Antibody Fv variants against a Dictyostelia stress-response A/B barrel domain-containing protein

Target sequence: MSEQSLEHILFMQIKEDTSDTDIKRLTDCMEELKQLPGVLNISFGRNFSDRSGGYNWGYRVLFEKKSDLDFYGPHPIHEKLKAILNEVKSGPPLVCDYLVPKFPFNKY

Starting Fv: VH: QVQLVQSGAEVKKPGASVKVSCKAFGYTFTKYDIHWVRQAPGQGLEWVGWITQSGRVAKYAQKFQGRVTMTRDTSISTAYMELSRLRSDDTAVYYCARNVDFGDKEYLDVWGQGTMVTVSS VL: DIQMTQSPSSVSASVGDRVTIACRASQDIIFFLNWYQQRPGKAPQLLIYAASNLQSGVPSRFSGSGSGTDFTLTINSLQPEDFATYYCQQVKRMPYTFGGGTKLEIK

In silico complex, binder last:
């Protein structure tokens, strides 16, 4: 019954020779995406785990509700981000989508 | 209906170049990447390369690097593959295929009919 | 490059049989594997993506399974129209290499 937020998490494969300029193109799009309705948080960072399996970047969007992904997905700013990712990728991402409570997690 | 229509068969001599076209119908061309796959007579499928939906970036299998160029013209919804310094072992059917989406997913849901390129002296 | 090995290279079977085709990757590809059907003289057609998902319009007698390095395409209750060559393709990392193919012949 309670409303739930959506965790939208990607493990990305980005070419190792990707320039700082291209990384900035990505992060500039992500700053614009933060302004979309229902986007609560975006983070993007280099994966330093030795269990990365070649997924060298992490990307996370927290949405207020599941349906916000439906607005985000086709949005022109998101398509701009996808176009830049398409140029710098070495393969497709892994995607993990799951619902979370809007208030602190219960530990029982 | 979504389809890819390729240019007709080509007969070339060793050392020549060939440019195969692939015209898209029934979908928004600029939202999909194009892959090229070839098949020598009686043989399996071989990935040649890929070009992004915008045409700004292409990547080729190593054996074709330096001999193949992939381009696209969005004004006429057409992708191209040019293969230079042709050899007899380049004799194959060349397919273009559409990636189902750009950036996220990699499966080829629509294929052209194929273009036979024959290289003989 | 990730090499894909298909086995067997050919198989003969009767209408109604269950047929299994194997595909092995030289490296862990998780589930980034597609299956294609190619009928004689035709372009390939997508059957299965992401190891186990049937493409729209593909009969339910086709199924895919596996993860990591070992994958299987299964055809339950073989039909005459299933005479074709089947290819796996890894899409974990470019170049997106294909297996050598398996030719399915109807007895």
């Amino acid at each position: 019954m309670s409303e739930q937020s959506l965790e939208h998490i990607l493990f990305m494969q980005i070419k190792e020779d990707t320039s700082d300029t291209d990384i900035k193109r990505l992060t500039d799009c992500m700053e614009e995406l933060k302004q979309l309705p229902g986007v609560l948080n975006i983070s993007f960072g280099r994966n330093f785990s030795d269990r990365s399996g070649g997924y060298n970047w992490g990307y996370r969007v927290l949405f207020e509700k599941k349906s916000d992904l439906d607005f985000y997905g086709p949005h022109p700013i998101h398509e701009k981000l996808k176009a830049i990712l398409n140029e710098v990728k070495s393969g497709p991402p892994l995607v993990c989508d799951y619902l979370v409570p809007k208030f602190p997690f219960n530990k029982y | 209906q979504v389809q890819l229509v390729q240019s007709g068969a080509e007969v070339k001599k060793p050392g020549a170049s060939v440019k195969v076209s692939c015209k898209a119908f029934g979908y928004t061309f600029t939202k999909y990447d194009i892959h090229w796959v070839r098949q020598a007579p009686g043989q399996g499928l071989e990935w040649v390369g890929w070009i992004t939906q915008s045409g700004r970036v292409a990547k080729y299998a190593q054996k074709f690097q330096g001999r193949v160029t992939m381009t696209r013209d969005t004004s006429i919804s057409t992708a191209y593959m040019e293969l230079s310094r042709l050899r007899s072992d380049d004799t194959a059917v060349y397919y273009c295929a559409r990636n189902v989406d750009f950036g996220d997913k990699e499966y080829l849901d629509v294929w052209g009919q194929g273009t036979m390129v024959t290289v003989s002296s | 490059d990730i090499q894909m090995t298909q086995s067997p290279s050919s198989v003969s079977a009767s209408v109604g049989d269950r047929v299994t085709i194997a595909c092995r990757a030289s490296q862990d590809i998780i589930f980034f594997l597609n299956w294609y059907q190619q009928r004689p003289g035709k372009a390939p057609q997508l059957l299965i993506y992401a190891a186990s998902n049937l493409q729209s319009g593909v009969p339910s007698r086709f199924s895919g399974s596996g993860s990591g390095t070992d994958f299987t395409l299964t055809i339950n209750s073989l039909q005459p129209e299933d005479f074709a060559t089947y290819y796996c393709q890894q899409v974990k990392r470019m170049p997106y290499t294909f297996g050598g193919g398996t030719k399915l012949e109807i007895k």

The site combines a helical face carrying Lys82, Asn86 and Glu87, the following loop and strand from Lys89 to Val95, and nearby Gln13, Lys15 and Tyr55. Antibody residues are always marked VH or VL and numbered sequentially along each chain; unmarked residues are the target's. All structures and binding effects here are computed and would need confirming by experiment. Each step starts from the parent, the best design so far.

1. In terms of predicted binding, VL proline 95 to glycine is neither a gain nor a loss. Neither side chain holds a steady target contact from this CDR-L3 position. Elsewhere VH Ser54 gains a hydrogen bond to Glu87 while VH Asp33 loses one to Asn86, among shifts that may cancel. The parent stays.

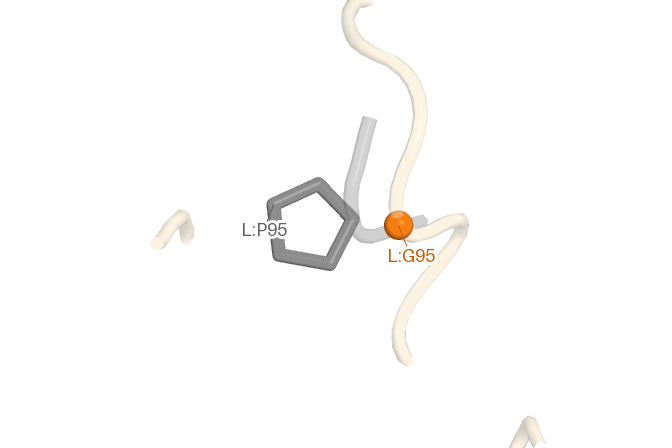
VL proline 95 to glycine, old side chain gray and new orange, with no target residue (blue in other close-ups) near enough to draw. In every panel, a dashed line is a polar contact in that particular model; the description keeps to bonds found in a majority of the models.

2. VH phenylalanine 102 to glutamate leaves modelled binding basically where it is. CDR-H3 gives up ring packing against Lys82 and Asn86, but neighbouring VH Asp101 gains a salt bridge to Lys89, which may compensate. The parent is retained.

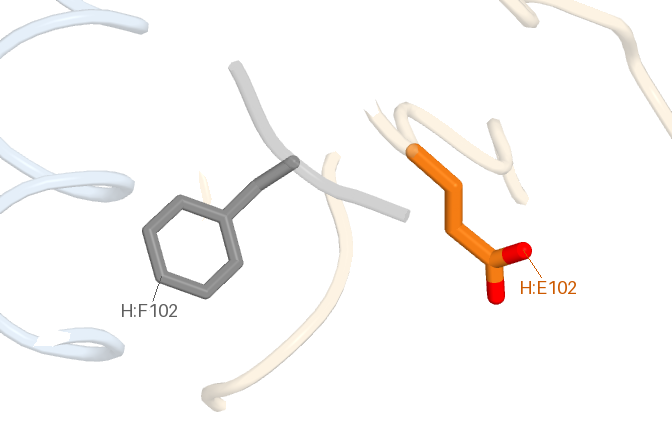
VH phenylalanine 102 to glutamate, with the parent overlaid on the new pose and no target residue in range.

3. Relative to the parent, VL arginine 93 to asparagine is predicted to bind better. The arginine in CDR-L3 only grazes Ser90, whereas the shorter amide hydrogen-bonds to Gln13 and the Ser90 backbone. These bonds apparently outweigh lost packing between VH Trp50 and Asn86. The mutation is carried forward.

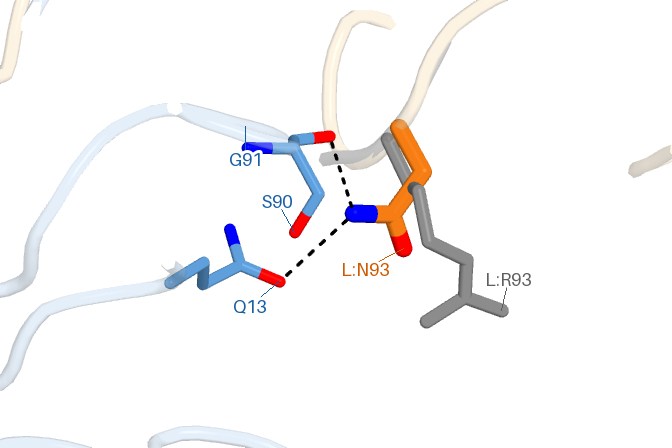
VL arginine 93 to asparagine, beside Gln13, Ser90 and Gly91.

4. With VH aspartate 33 to asparagine, computed binding persists about unchanged. This CDR-H1 position loses its hydrogen bond to Asn86, but VH Trp50 and VH Gln53 gain packing against that residue, plausibly an even trade. The parent stays.

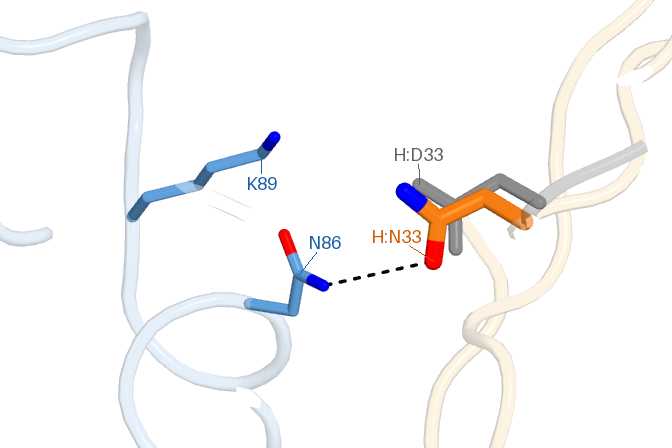
VH aspartate 33 to asparagine, with Asn86 and Lys89.

5. The sequence containing VH aspartate 33 to glutamate, VH arginine 56 to lysine and VH phenylalanine 102 to isoleucine is expected to bind more loosely. The longer glutamate keeps the Asn86 hydrogen bond and reaches Lys89. However, the lysine loses the Glu87 salt bridge while remaining near positive Arg25, and the isoleucine does not replace the ring's packing. The cost cannot be assigned to one mutation, and none is kept.

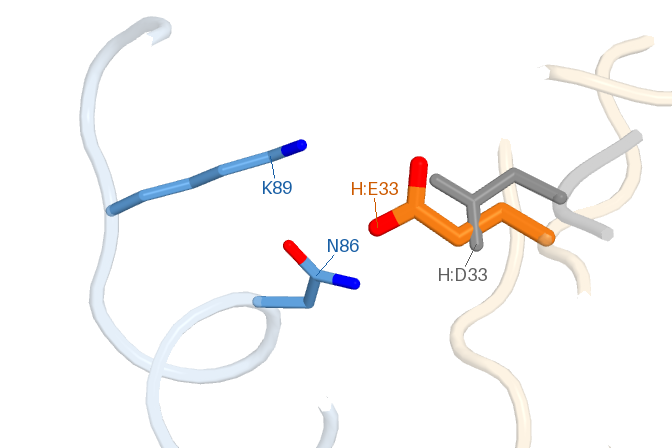
VH aspartate 33 to glutamate, with Asn86 and Lys89.

6. In terms of predicted binding, VH phenylalanine 102 to valine is a setback. Packing against Lys82 and Asn86 disappears, as it does harmlessly with glutamate in step 2. Here, though, VH Asp101 also trades Lys82 for Lys89 and VH Glu106 leaves Pro92, so the cost may lie in a wider shift of CDR-H3. The valine is dropped.

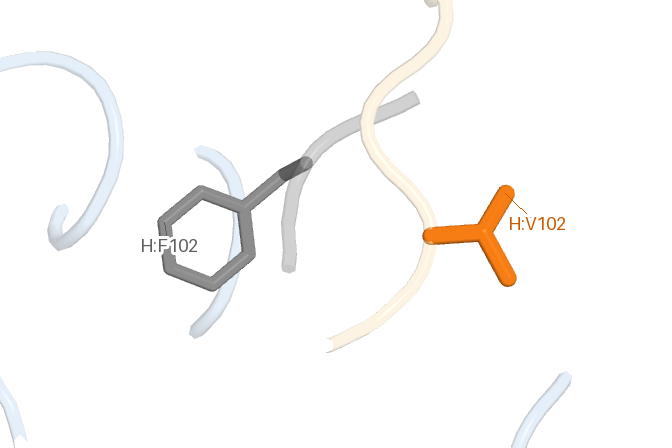
VH phenylalanine 102 to valine, with the parent overlaid on the new pose and no target residue in range.

7. VL phenylalanine 32 to tryptophan basically pushes modelled binding neither up nor down. Either ring in CDR-L1 lies against Pro92 and Leu94. The indole adds a hydrogen bond to Tyr55 without evident benefit, so the phenylalanine stays.

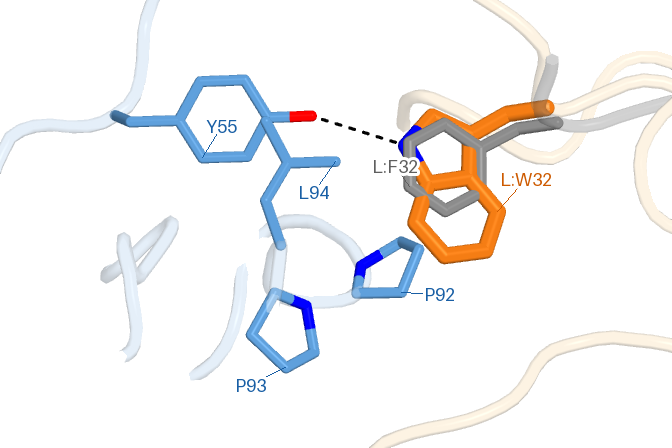
VL phenylalanine 32 to tryptophan, beside Tyr55, Pro92, Pro93 and Leu94.

8. Relative to the parent, a variant combining VH glutamate 106 to methionine, VL phenylalanine 32 to leucine and VL lysine 92 to tryptophan is predicted to bind far worse. The original side chains engage Lys89, Pro92, Leu94, Gln13 and Tyr55. The variant cannot be placed reliably on the target, so its contacts offer no explanation. All three mutations are dropped.

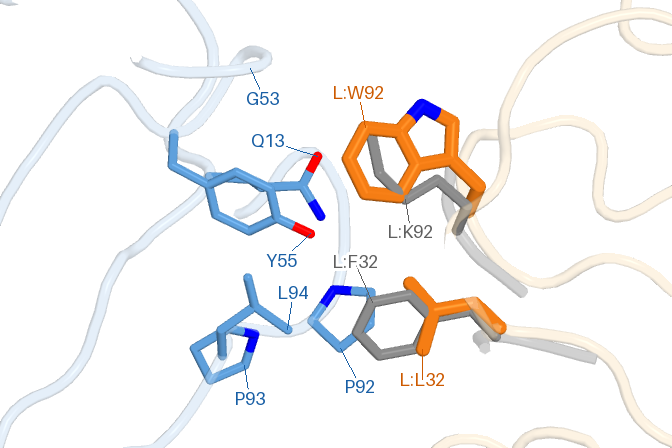
VL lysine 92 to tryptophan and VL phenylalanine 32 to leucine, overlaid on the parent's pose near Gln13, Tyr55, Pro92 and Leu94.

9. With VH glutamate 106 to methionine alone, computed binding deteriorates sharply. The neutral side chain in CDR-H3 cannot form the salt bridge to Lys89 and only brushes Pro92; VH Asp101 also loses its bridge to Lys82. The charge pair with Lys89 therefore looks like an anchor, and its loss could explain much of step 8. The glutamate stays.

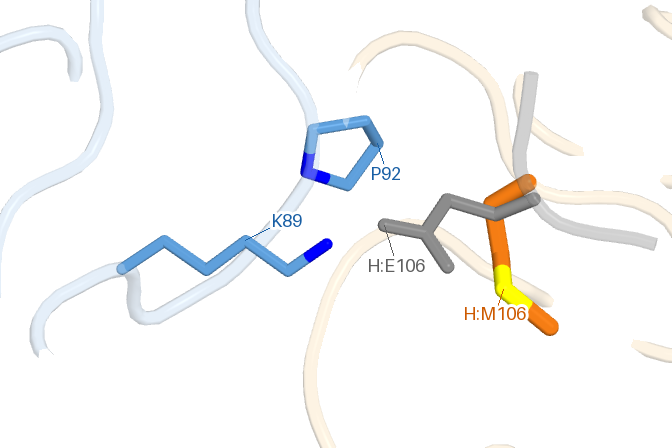
VH glutamate 106 to methionine, with Lys89 and Pro92.

10. The sequence containing VH tryptophan 50 to glutamine, VH lysine 59 to histidine and VH phenylalanine 102 to glutamate is expected to bind more tightly. Where the CDR-H2 lysine has no lasting contact, histidine hydrogen-bonds to Lys15 and the Glu87 backbone and rests against both residues. A mostly neutral ring plausibly suits Lys15 better than another positive charge. The replaced aromatics' contacts vanish, as does the bond from VH Asp33 to Asn86. All three mutations carry forward, with the credit undivided.

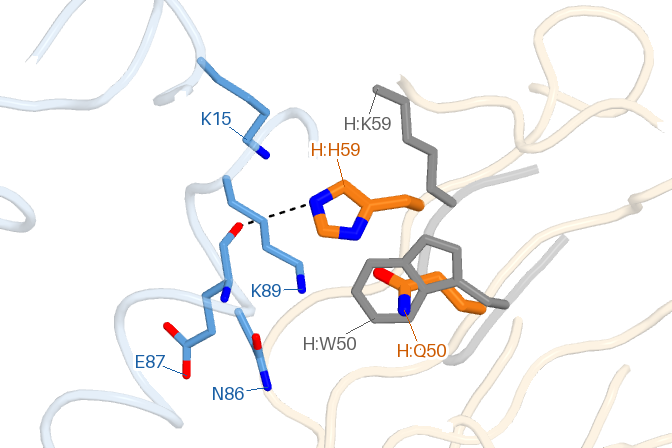
VH lysine 59 to histidine and VH tryptophan 50 to glutamine, with Lys15, Asn86, Glu87 and Lys89.

11. Together, VH valine 57 to alanine, VL phenylalanine 32 to glutamate and VL tyrosine 96 to arginine push modelled binding steeply downward. The alanine still meets Glu87, and the arginine gains a hydrogen bond to the Ser90 backbone. The glutamate loses Leu94 and puts charge on a nonpolar patch, a plausible cause that is not isolated. VL Asn93 also loses its bond to Gln13. The parent stands.

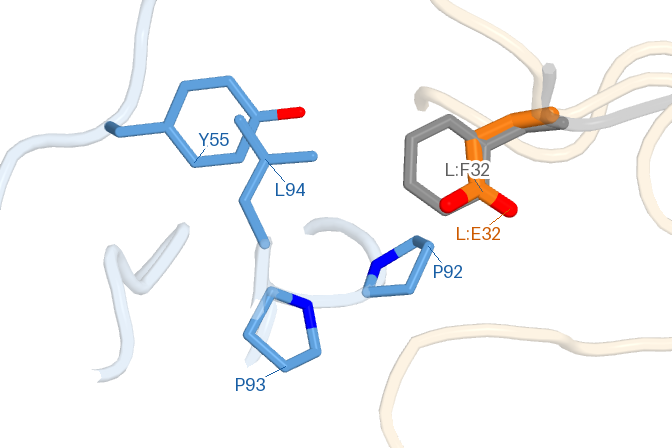
VL phenylalanine 32 to glutamate, beside Tyr55, Pro92, Pro93 and Leu94.

12. In terms of predicted binding, combining VH histidine 59 to lysine, VH aspartate 101 to tryptophan and VL isoleucine 30 to leucine is neither a gain nor a loss. The tryptophan exchanges a Lys89 salt bridge for broad packing against Lys82, Leu85, Asn86, Lys89 and Pro93. The lysine leaves Lys15 and Glu87 for backbone bonds to Asn86 and Lys89, and the leucine loses Tyr55. These effects may offset one another, and none of the mutations is kept.

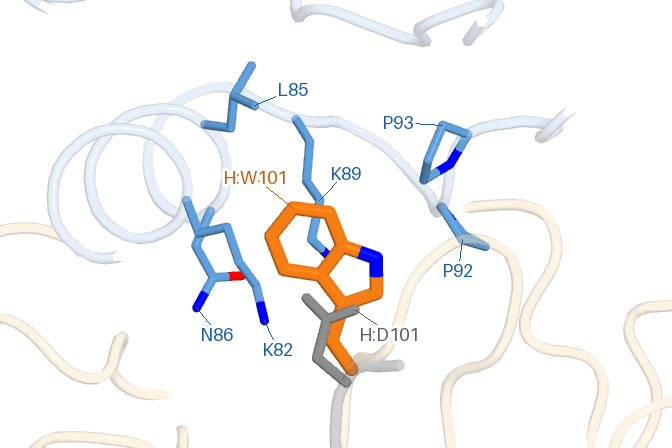
VH aspartate 101 to tryptophan, among Lys82, Leu85, Asn86, Lys89, Pro92 and Pro93.

13. Relative to the current parent, VH aspartate 33 to asparagine is predicted to bind better. The aspartate now only skims Asn86, whereas the amide hydrogen-bonds to it and packs closely; VH Thr52 and VH Asp101 also engage that residue. Unlike in step 4, the mutation restores a missing bond, suggesting that its value depends on the surroundings left by step 10. It is carried forward.

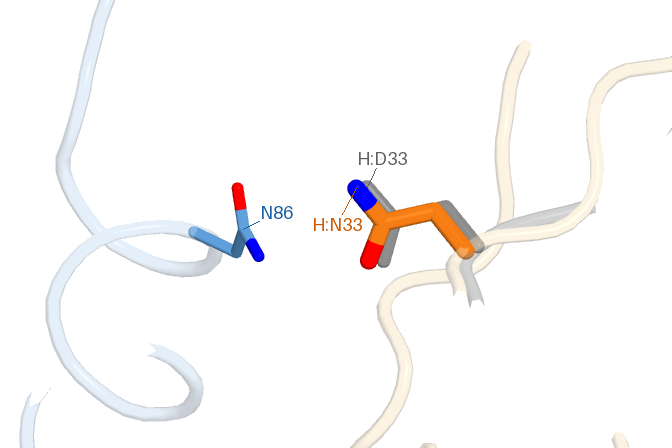
VH aspartate 33 to asparagine, with Asn86.

14. With VH threonine 52 to aspartate, computed binding deteriorates. Packing against Asn86 gives way to a negative charge near Glu87, and VH His59 loses its hold on that residue. Repulsion probably unsettles CDR-H2, so the threonine stays.

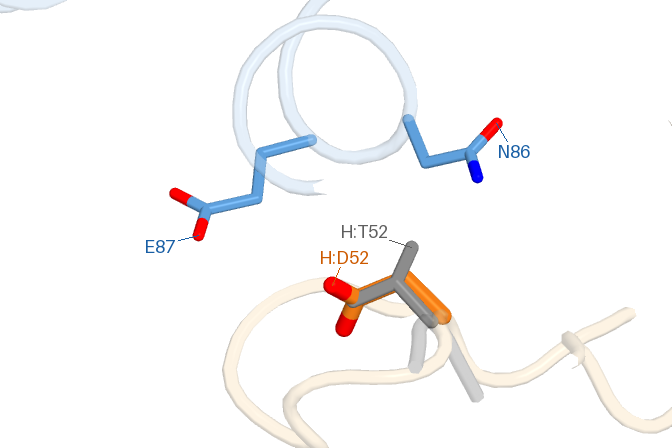
VH threonine 52 to aspartate, with Asn86 and Glu87.

15. The sequence containing VH valine 57 to tyrosine is expected to bind more loosely. Both side chains lie against Glu87, but VH His59 loses its hydrogen bonds to Lys15 and the Glu87 backbone, turning to the Asn86 backbone instead. The bulky ring may displace its CDR-H2 neighbour. The valine is retained.

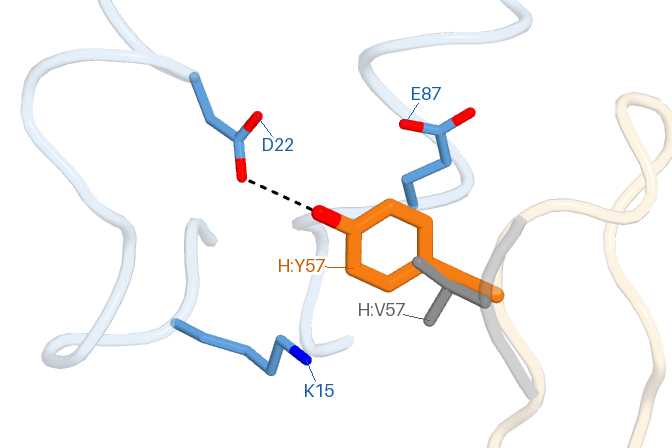
VH valine 57 to tyrosine, near Lys15, Asp22 and Glu87.

16. In terms of predicted binding, combining VH arginine 56 to glutamine, VH valine 57 to asparagine and VL lysine 92 to serine is a setback. The glutamine forfeits the Glu87 salt bridge, and the serine keeps only a backbone bond to Gln13, losing Tyr55. The asparagine's new bond to the Glu87 backbone seems insufficient to compensate, though individual effects are unresolved. The parent stands.

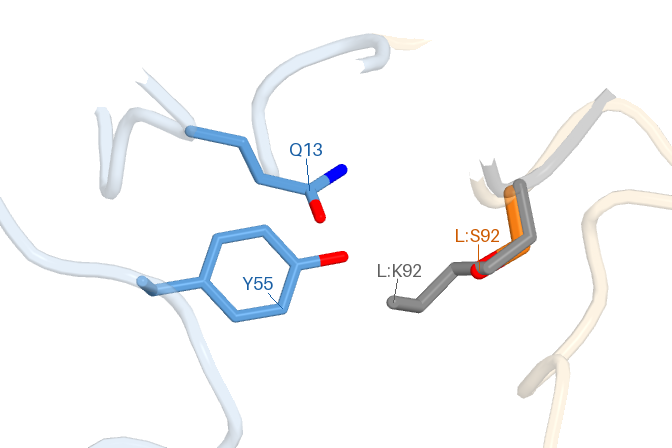
VL lysine 92 to serine, with Gln13 and Tyr55.

The best design is that of step 13, predicted to bind far better than the start, with a confidently modelled interface. It carries VH Asn33, VH Gln50, VH His59, VH Glu102 and VL Asn93.

Final Fv: VH: QVQLVQSGAEVKKPGASVKVSCKAFGYTFTKYNIHWVRQAPGQGLEWVGQITQSGRVAHYAQKFQGRVTMTRDTSISTAYMELSRLRSDDTAVYYCARNVDEGDKEYLDVWGQGTMVTVSS VL: DIQMTQSPSSVSASVGDRVTIACRASQDIIFFLNWYQQRPGKAPQLLIYAASNLQSGVPSRFSGSGSGTDFTLTINSLQPEDFATYYCQQVKNMPYTFGGGTKLEIK

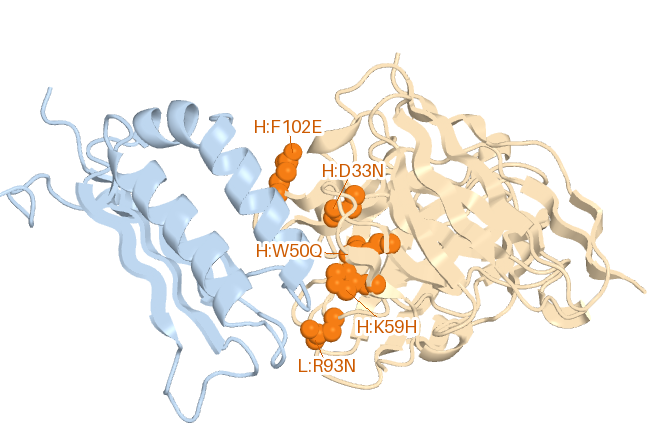
The final complex, with the target pale blue, the antibody pale orange and side chains that differ from the start as orange spheres.

The predictions favor an acid at VH 106 to pair with Lys89, and compact amides at VL 93 near Gln13 and, in the final background, at VH 33 against Asn86. Around Glu87 they favor uncharged VH Thr52 and small VH Val57. Support for VH Arg56, VH His59 beside Lys15, and VL Lys92 against Gln13 and Tyr55 comes only from combined mutations. The Pro92 and Leu94 patch accepts either phenylalanine or tryptophan at VL 32, while VH 102 tolerates glutamate. The predictions argue against removing the VH 106 charge, adding an acid at VH 52, or placing a bulky ring at VH 57 or valine at VH 102, and, less certainly, against an acid at VL 32.